Side-chain swaps in a minibinder against an Orobanchaceae S-protein homolog

The target is an S-protein homolog from Orobanchaceae.

Target sequence: MGYTMLTYLLQFLVISTIFLQATASSSKLFCLTTKWEVRVINNILPSPAPITLHCASGNVEKGYHTLTTGQEFKFEFCIQLKTLFFCHLWWNGKNVAFEVYNQKWNRNYCKGQSCYWEARSDGIYHSTDSSSKDATKSYDWS

Starting binder sequence: MDPDVSLGRFLLAMSKSRGNGGPRSRRRFARQARDAAEAMSRESVRRALDYLRAHADPDDEHAQEAIRELEEYLAQ

Co-folded model of the target and the binder:
Amino acid sequence: MGYTMLTYLLQFLVISTIFLQATASSSKLFCLTTKWEVRVINNILPSPAPITLHCASGNVEKGYHTLTTGQEFKFEFCIQLKTLFFCHLWWNGKNVAFEVYNQKWNRNYCKGQSCYWEARSDGIYHSTDSSSKDATKSYDWS
Amino acid sequence: MDPDVSLGRFLLAMSKSRGNGGPRSRRRFARQARDAAEAMSRESVRRALDYLRAHADPDDEHAQEAIRELEEYLAQ
């Protein structure tokens, strides 16, 4: 009785996990906490050199991606008490690395559970929302 | 590019973009290093420290301050 029930429970959990993975691969992430996102946009005026970027936390890899002008890389995550993500960008023989999300930031630094970063030819800009009305340069290419 | 990027690579790249700032800039960077250490396993922090020791320019004051901060963190 108990062994048979355990087998069915384990099968149900495996199937549910597979089903949740399938729905997550349709661009949806489910969080027990709050879902946040980071967006990094290549806003360099038309250029033959794309951006390569690599984003990660201490234990989560978001991989390497290539962006041409106008493209963006977006990733989602579930916040925790000490969540911290970095990105390293390469463009035109230059590079820069910076924090893209830090749980300890002032709550008004990123609005709508989304942090917006854009690359321009003269550096990396941050704004509090996707309107980019308050965009300011945060980093220079080096 | 190694897809298994350590915290050390990120901290080194970040320190290079800051140059030799003043004491406030160095303290802020050290806090960033400690925040990162608190967000990962002690093994990952050890690997980051080893990477920084091996690759940071001795004159990179931000990287050297981060090294000291990670050493203190791991000694606790």

All structures and binding outcomes described here are computed predictions, and none comes from an assay.

The first candidate makes the swaps Val5Leu, Ala13Trp, Gln32Asn and Glu38Tyr in the starting binder, which serves as the parent. There is reason to expect that they make binding much weaker. In the parent, Ala13 rests against target His88, Gln32 meets target Glu99, and Glu38 forms a salt bridge with target Lys104, while Val5 has no steady partner. The candidate cannot be placed reliably on the target. Added bulk at 13 and lost charge at 38 are both plausible causes.

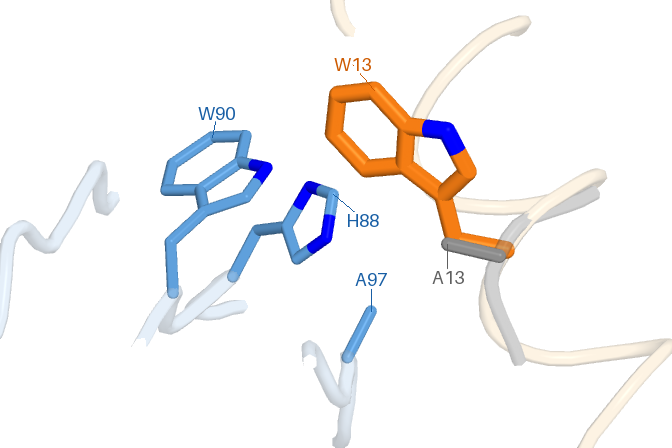
Ala13Trp near target His88, Trp90 and Ala97, with the old side chain gray, the new one orange and target residues blue. These views use one predicted model apiece and draw its polar contacts as dashes; the text follows the consensus of the predictions, so the two can differ.

The next candidate carries Met1Phe, Leu7Arg, Arg18Ile and Glu38Asp. Together they sharply lower predicted affinity, and no dependable bound structure emerges. Binder Leu7, in the first helix, lies against target Phe86, so arginine brings a charge to a nonpolar contact. Aspartate at 38 keeps its charge but may fall short of target Lys104.

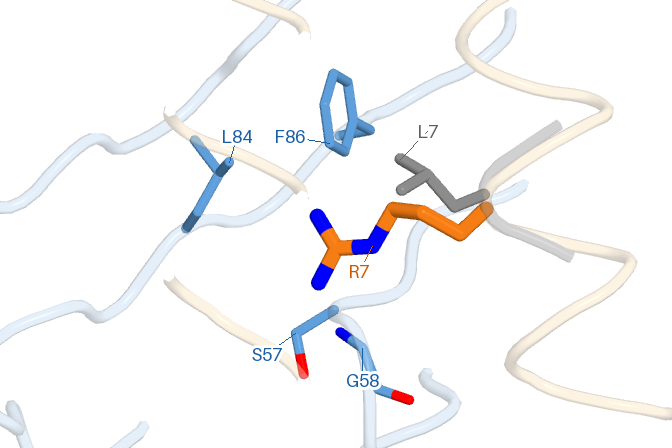
Leu7Arg with target Ser57, Gly58, Leu84 and Phe86.

Judged against the parent, the combination of Met1Phe, Pro3Ile, Val5Pro and Phe10Trp confers greatly diminished binding in the prediction. Binder Phe10 nestles among target His54, Ala56, Phe86, Cys87 and His88, where tryptophan may be too large. Proline at 5 could also disturb the first helix. The candidate's placement is too uncertain to separate these effects.

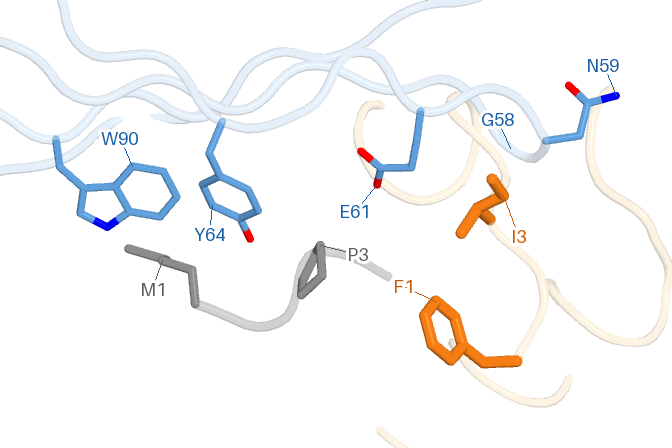
Pro3Ile and Met1Phe laid onto the parent's pose, with target Gly58, Asn59, Glu61, Tyr64 and Trp90.

With Ala36Leu as its only swap, the binder is expected to underperform the parent by a wide margin. Ala36, in the second helix, sits directly against target Phe86, and the leucine version finds no convincing fit. Both residues are nonpolar and suit helices, so the likely problem is a space with room for little more than a methyl group.

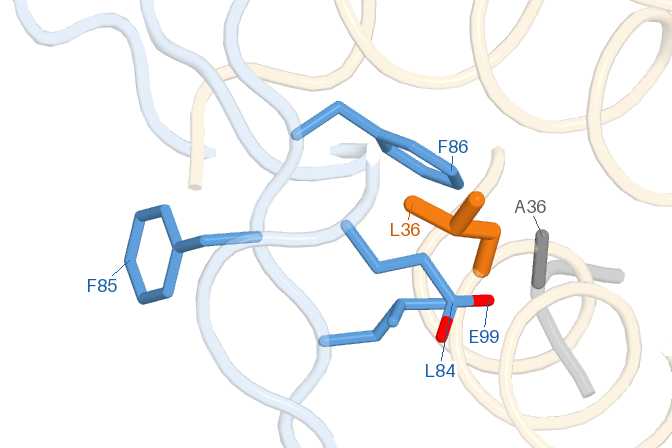
Ala36Leu laid onto the parent's pose, with target Leu84, Phe85, Phe86 and Glu99.

The variant with Met1Ile, Val5Glu, Ala13Leu and Ala39Gly looks, by prediction, like a much worse binder than the parent, and its position on the target is unresolved. Of these binder residues, only Ala13 and Ala39 have steady contacts in the parent, with target His88 and Lys82 respectively. Leucine may crowd the former, while glycine removes the methyl group near the latter and may loosen the second helix.

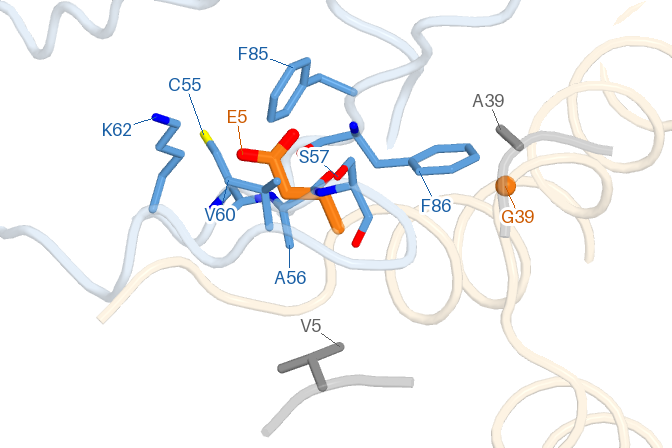
Val5Glu and Ala39Gly laid onto the parent's pose, with target Cys55, Ala56, Ser57, Val60, Lys62, Phe85 and Phe86.

Pro3Gln, Ser17His, Asp35Val and Glu38Asn together give reason to expect far weaker binding. Binder Asp35 and Glu38 both pair with target Lys104 in the parent, and neither replacement is charged. Losing both salt bridges is a reasonable explanation, although no trustworthy complex is available to check it. Binder Pro3 and Ser17 only graze the target to begin with.

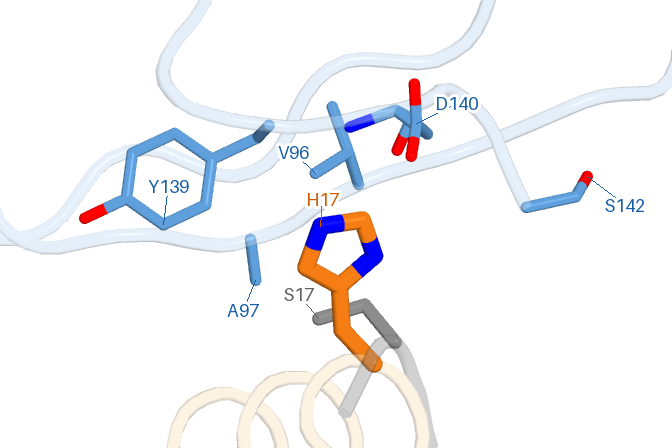
Ser17His with target Val96, Ala97, Tyr139, Asp140 and Ser142.

Another candidate combines Phe10Pro, Ser17Asn, Gln32Asn and Met40Val. The computed effect is a steep fall in affinity, with no settled binding mode. Proline removes the binder ring that lies among target His54, Phe86 and His88, and it lacks the backbone hydrogen that a helix needs. It is the most obvious suspect, but the contacts with target Glu99 and Gly58 are also exposed to change through positions 32 and 40.

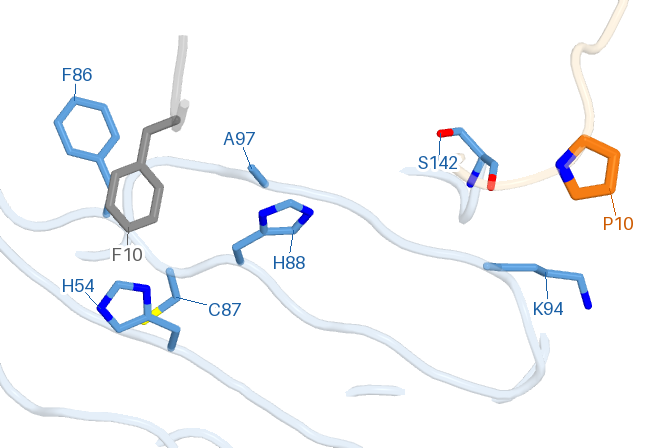
Phe10Pro laid onto the parent's pose, with target His54, Phe86, Cys87, His88, Lys94, Ala97 and Ser142.

Relative to the parent, Pro3Asp, Phe10Arg, Gln32Ile and Ala33Leu confer much poorer predicted binding. No new contacts can be assigned with confidence. Arginine puts a flexible, charged chain where the binder's aromatic ring meets target Phe86. Aspartate at 3 may also be repelled by nearby target Glu61.

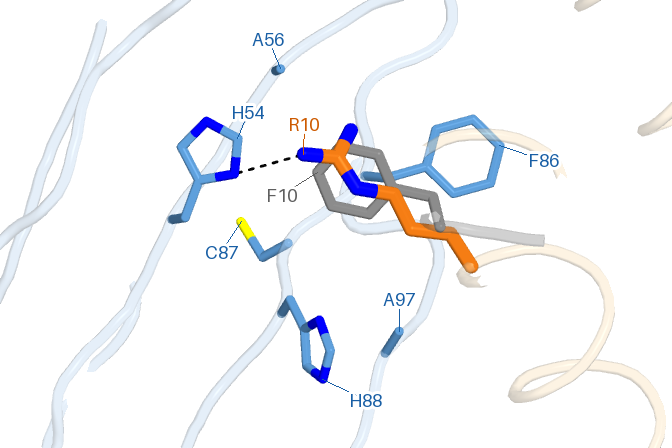
Phe10Arg with target His54, Ala56, Phe86, Cys87, His88 and Ala97.

As long as Leu7Phe, Phe10Leu, Asp35Asn and Ala39Ile are included together, the binder is predicted to fall far behind the parent. The first two swaps exchange the side chains that flank target Phe86, preserving nonpolar character but changing shape. Asparagine at 35 cannot form the salt bridge to target Lys104, and isoleucine adds bulk beside target Lys82. Any of these could explain why no clear docked arrangement appears.

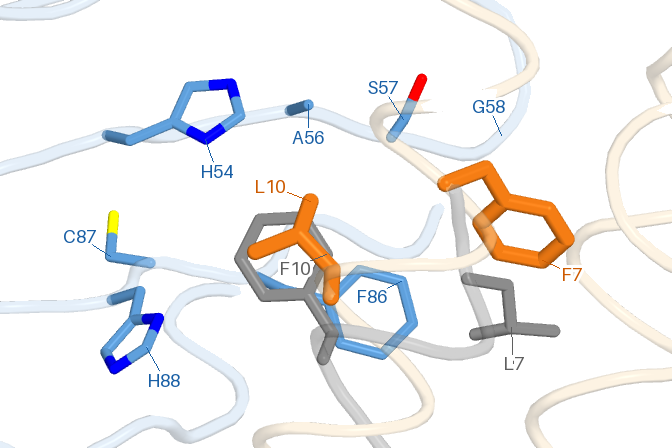
Phe10Leu and Leu7Phe with target His54, Ala56, Ser57, Gly58, Phe86, Cys87 and His88.

The Asp4Tyr variant looks like a far worse binder than the parent in the modelling, which fails to place it securely. Binder Asp4 makes no steady contact with the target, so the contacts do not explain this result. An acidic residue near the start of a helix often stabilizes it, but that role is conjecture here.

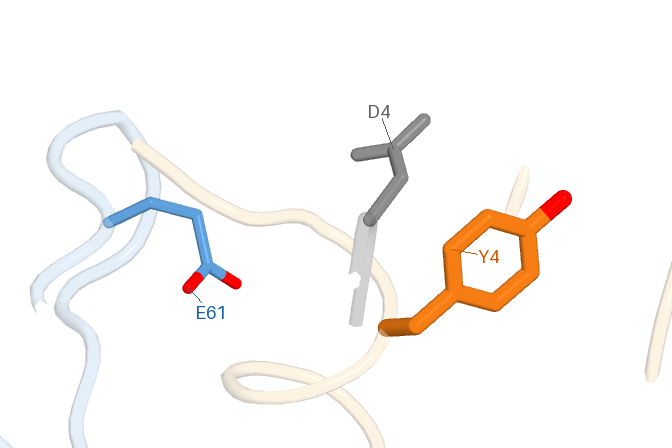
Asp4Tyr laid onto the parent's pose, with target Glu61.

For Leu7Ile, Ala13Met, Gln32Phe and Asp35Asn, the expectation is much weaker binding, again without a reliable structure. The swaps alter the binder's contacts with target Phe86, His88, Glu99 and Lys104, in that order. A phenyl ring is a poor partner for a carboxylate, and neutralizing Asp35 removes a salt bridge, but no single swap can be blamed.

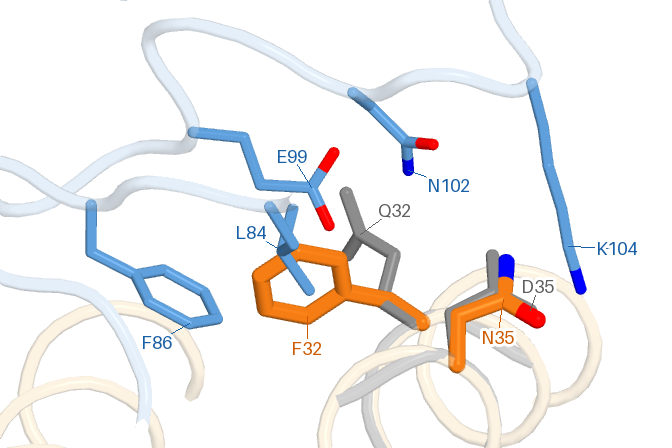
Gln32Phe and Asp35Asn laid onto the parent's pose, with target Leu84, Phe86, Glu99, Asn102 and Lys104.

The next set is Phe10Trp, Gln32Gly, Ala36Tyr and Met40Tyr. It lowers modelled affinity greatly and leaves the binder's orientation in doubt. Binder positions 10 and 36 both grow larger against target Phe86. Since leucine alone is poorly tolerated at 36, crowding by tyrosine is a likely contributor.

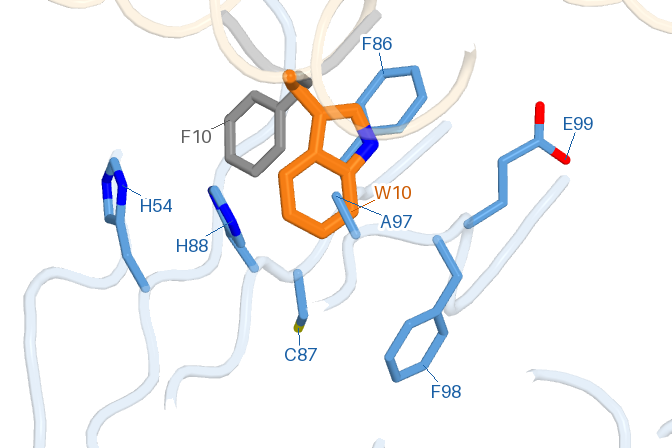
Phe10Trp laid onto the parent's pose, with target His54, Phe86, Cys87, His88, Ala97, Phe98 and Glu99.

Judged against the parent, Met40Ser confers improved predicted binding. Met40, in the loop after the binder's second helix, presses on target Gly58, whereas serine only brushes it. Binder Ser44, in the third helix, gains a hydrogen bond to the Gly58 backbone. The smaller side chain may let this part of the binder approach the target loop more closely. This candidate becomes the parent.

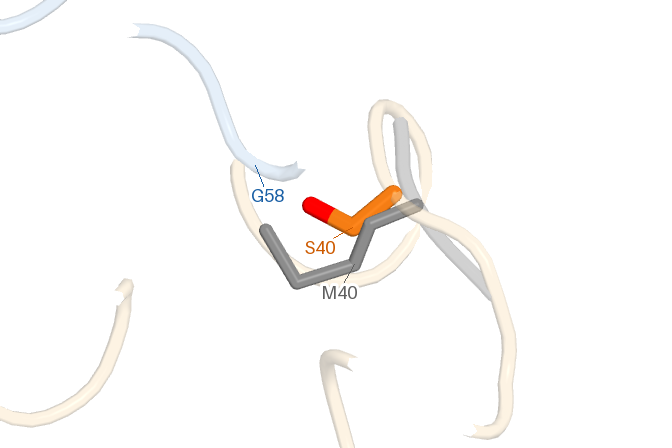
Met40Ser with target Gly58.

With Phe10Glu added, the binder is expected to trail the new parent badly. Glutamate forms a hydrogen bond to target His54 and still meets Phe86 and His88, but it loses the ring's contacts with target Ala56, Cys55 and Cys87. The new bond apparently cannot repay the lost packing and the cost of partly burying a charge. This isolated swap supports the importance of binder Phe10.

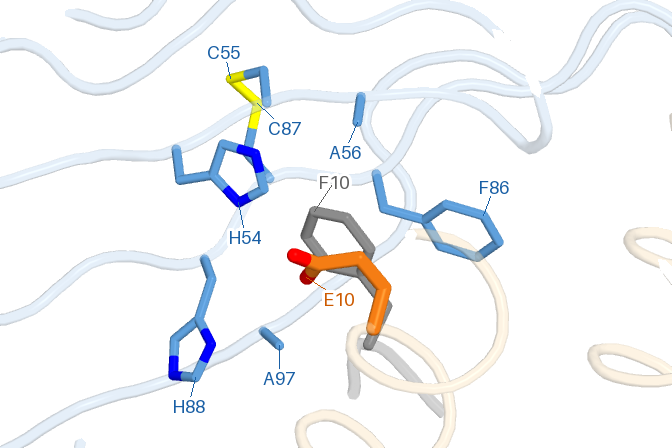
Phe10Glu with target His54, Cys55, Ala56, Phe86, Cys87, His88 and Ala97.

The variant adding Met1Glu, Asp2Glu, Ser17His and Ser44Asn looks like a better binder than the parent in the prediction. Neither new glutamate has a steady target contact. Where binder Ser17 only skims the surface, histidine reaches far enough to lie against target Val96 and hydrogen-bond to Ser142. Binder Asn44 keeps the bond to the target Gly58 backbone and adds one to Asn59, as suits an amide that can both donate and accept.

Elsewhere, binder Gln32 gains a hydrogen bond to target Glu99, the binder backbone at Ala39 bonds to target Asn59, and binder Ser40 settles against target Gly58. Binder Asp35 also no longer sits close to the like charge of target Glu99. The credit cannot be divided among the swaps, and Ser17His has already appeared in a poorly faring combination, so context matters. All four are carried forward in the new parent.

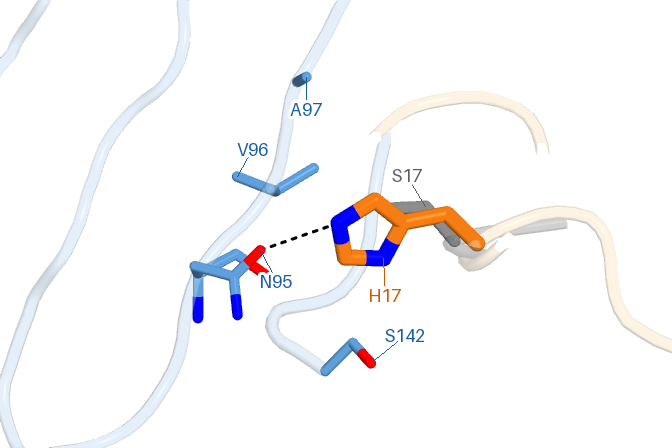
Ser17His with target Asn95, Val96, Ala97 and Ser142.

There is reason to expect that Asn44Asp makes binding much weaker. Aspartate has nearly the same shape as asparagine, yet it loses the hydrogen bonds to target Gly58 and Asn59 and only grazes Gly58. The binder's backbone bonds from Ala39 and Ser41 to Asn59 also disappear, along with the packing of Ser40. Serine and asparagine can both donate a side-chain hydrogen bond, while charged aspartate cannot, which suggests that a donor at 44 anchors this region.

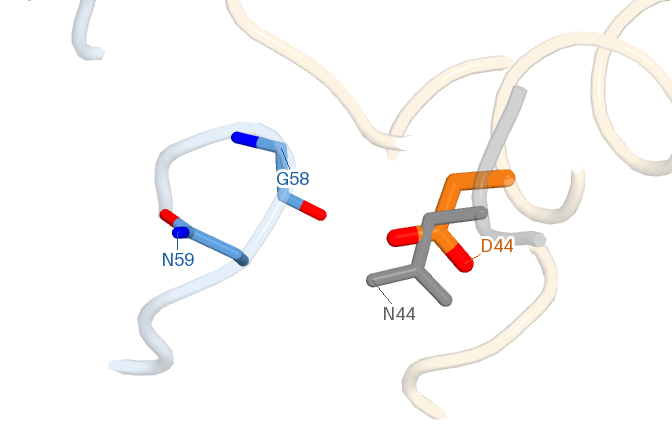
Asn44Asp with target Gly58 and Asn59.

The best design overall carries Met1Glu, Asp2Glu, Ser17His, Met40Ser and Ser44Asn. It is predicted to bind far better than the starting binder, and its interface is modelled with confidence.

Final binder sequence: EEPDVSLGRFLLAMSKHRGNGGPRSRRRFARQARDAAEASSRENVRRALDYLRAHADPDDEHAQEAIRELEEYLAQ

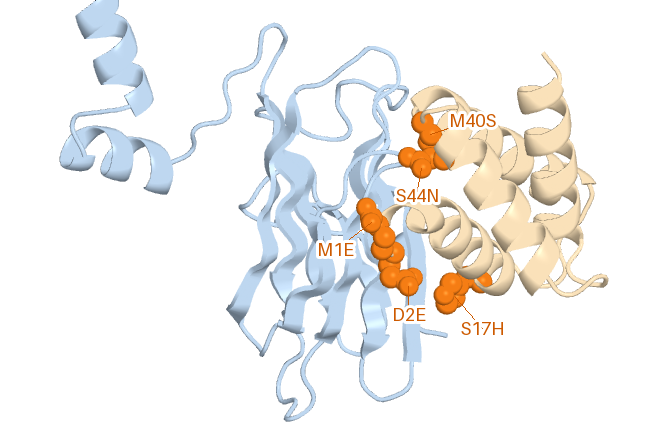
The whole final complex, with the target pale blue, the binder pale orange and side chains that differ from the start as orange spheres.

The predictions favor a close nonpolar fit around target Phe86, supplied by binder Leu7, Phe10, Met14 and Ala36. Position 10 is best served by phenylalanine, which also reaches target His54 and His88, and position 36 by a small side chain. Around this core, the favored design keeps acidic residues at 35 and 38 for target Lys104, glutamine at 32 for Glu99, and histidine at 17 for Val96 and Ser142, although none of these is tested alone. At the target's Gly58 and Asn59 loop, the predictions favor a small serine at binder position 40 and a neutral hydrogen-bond donor such as asparagine at 44. They disfavor a negative charge at 10 or 44, added bulk at 36, and tyrosine in place of Asp4, even though that residue has no steady contact with the target.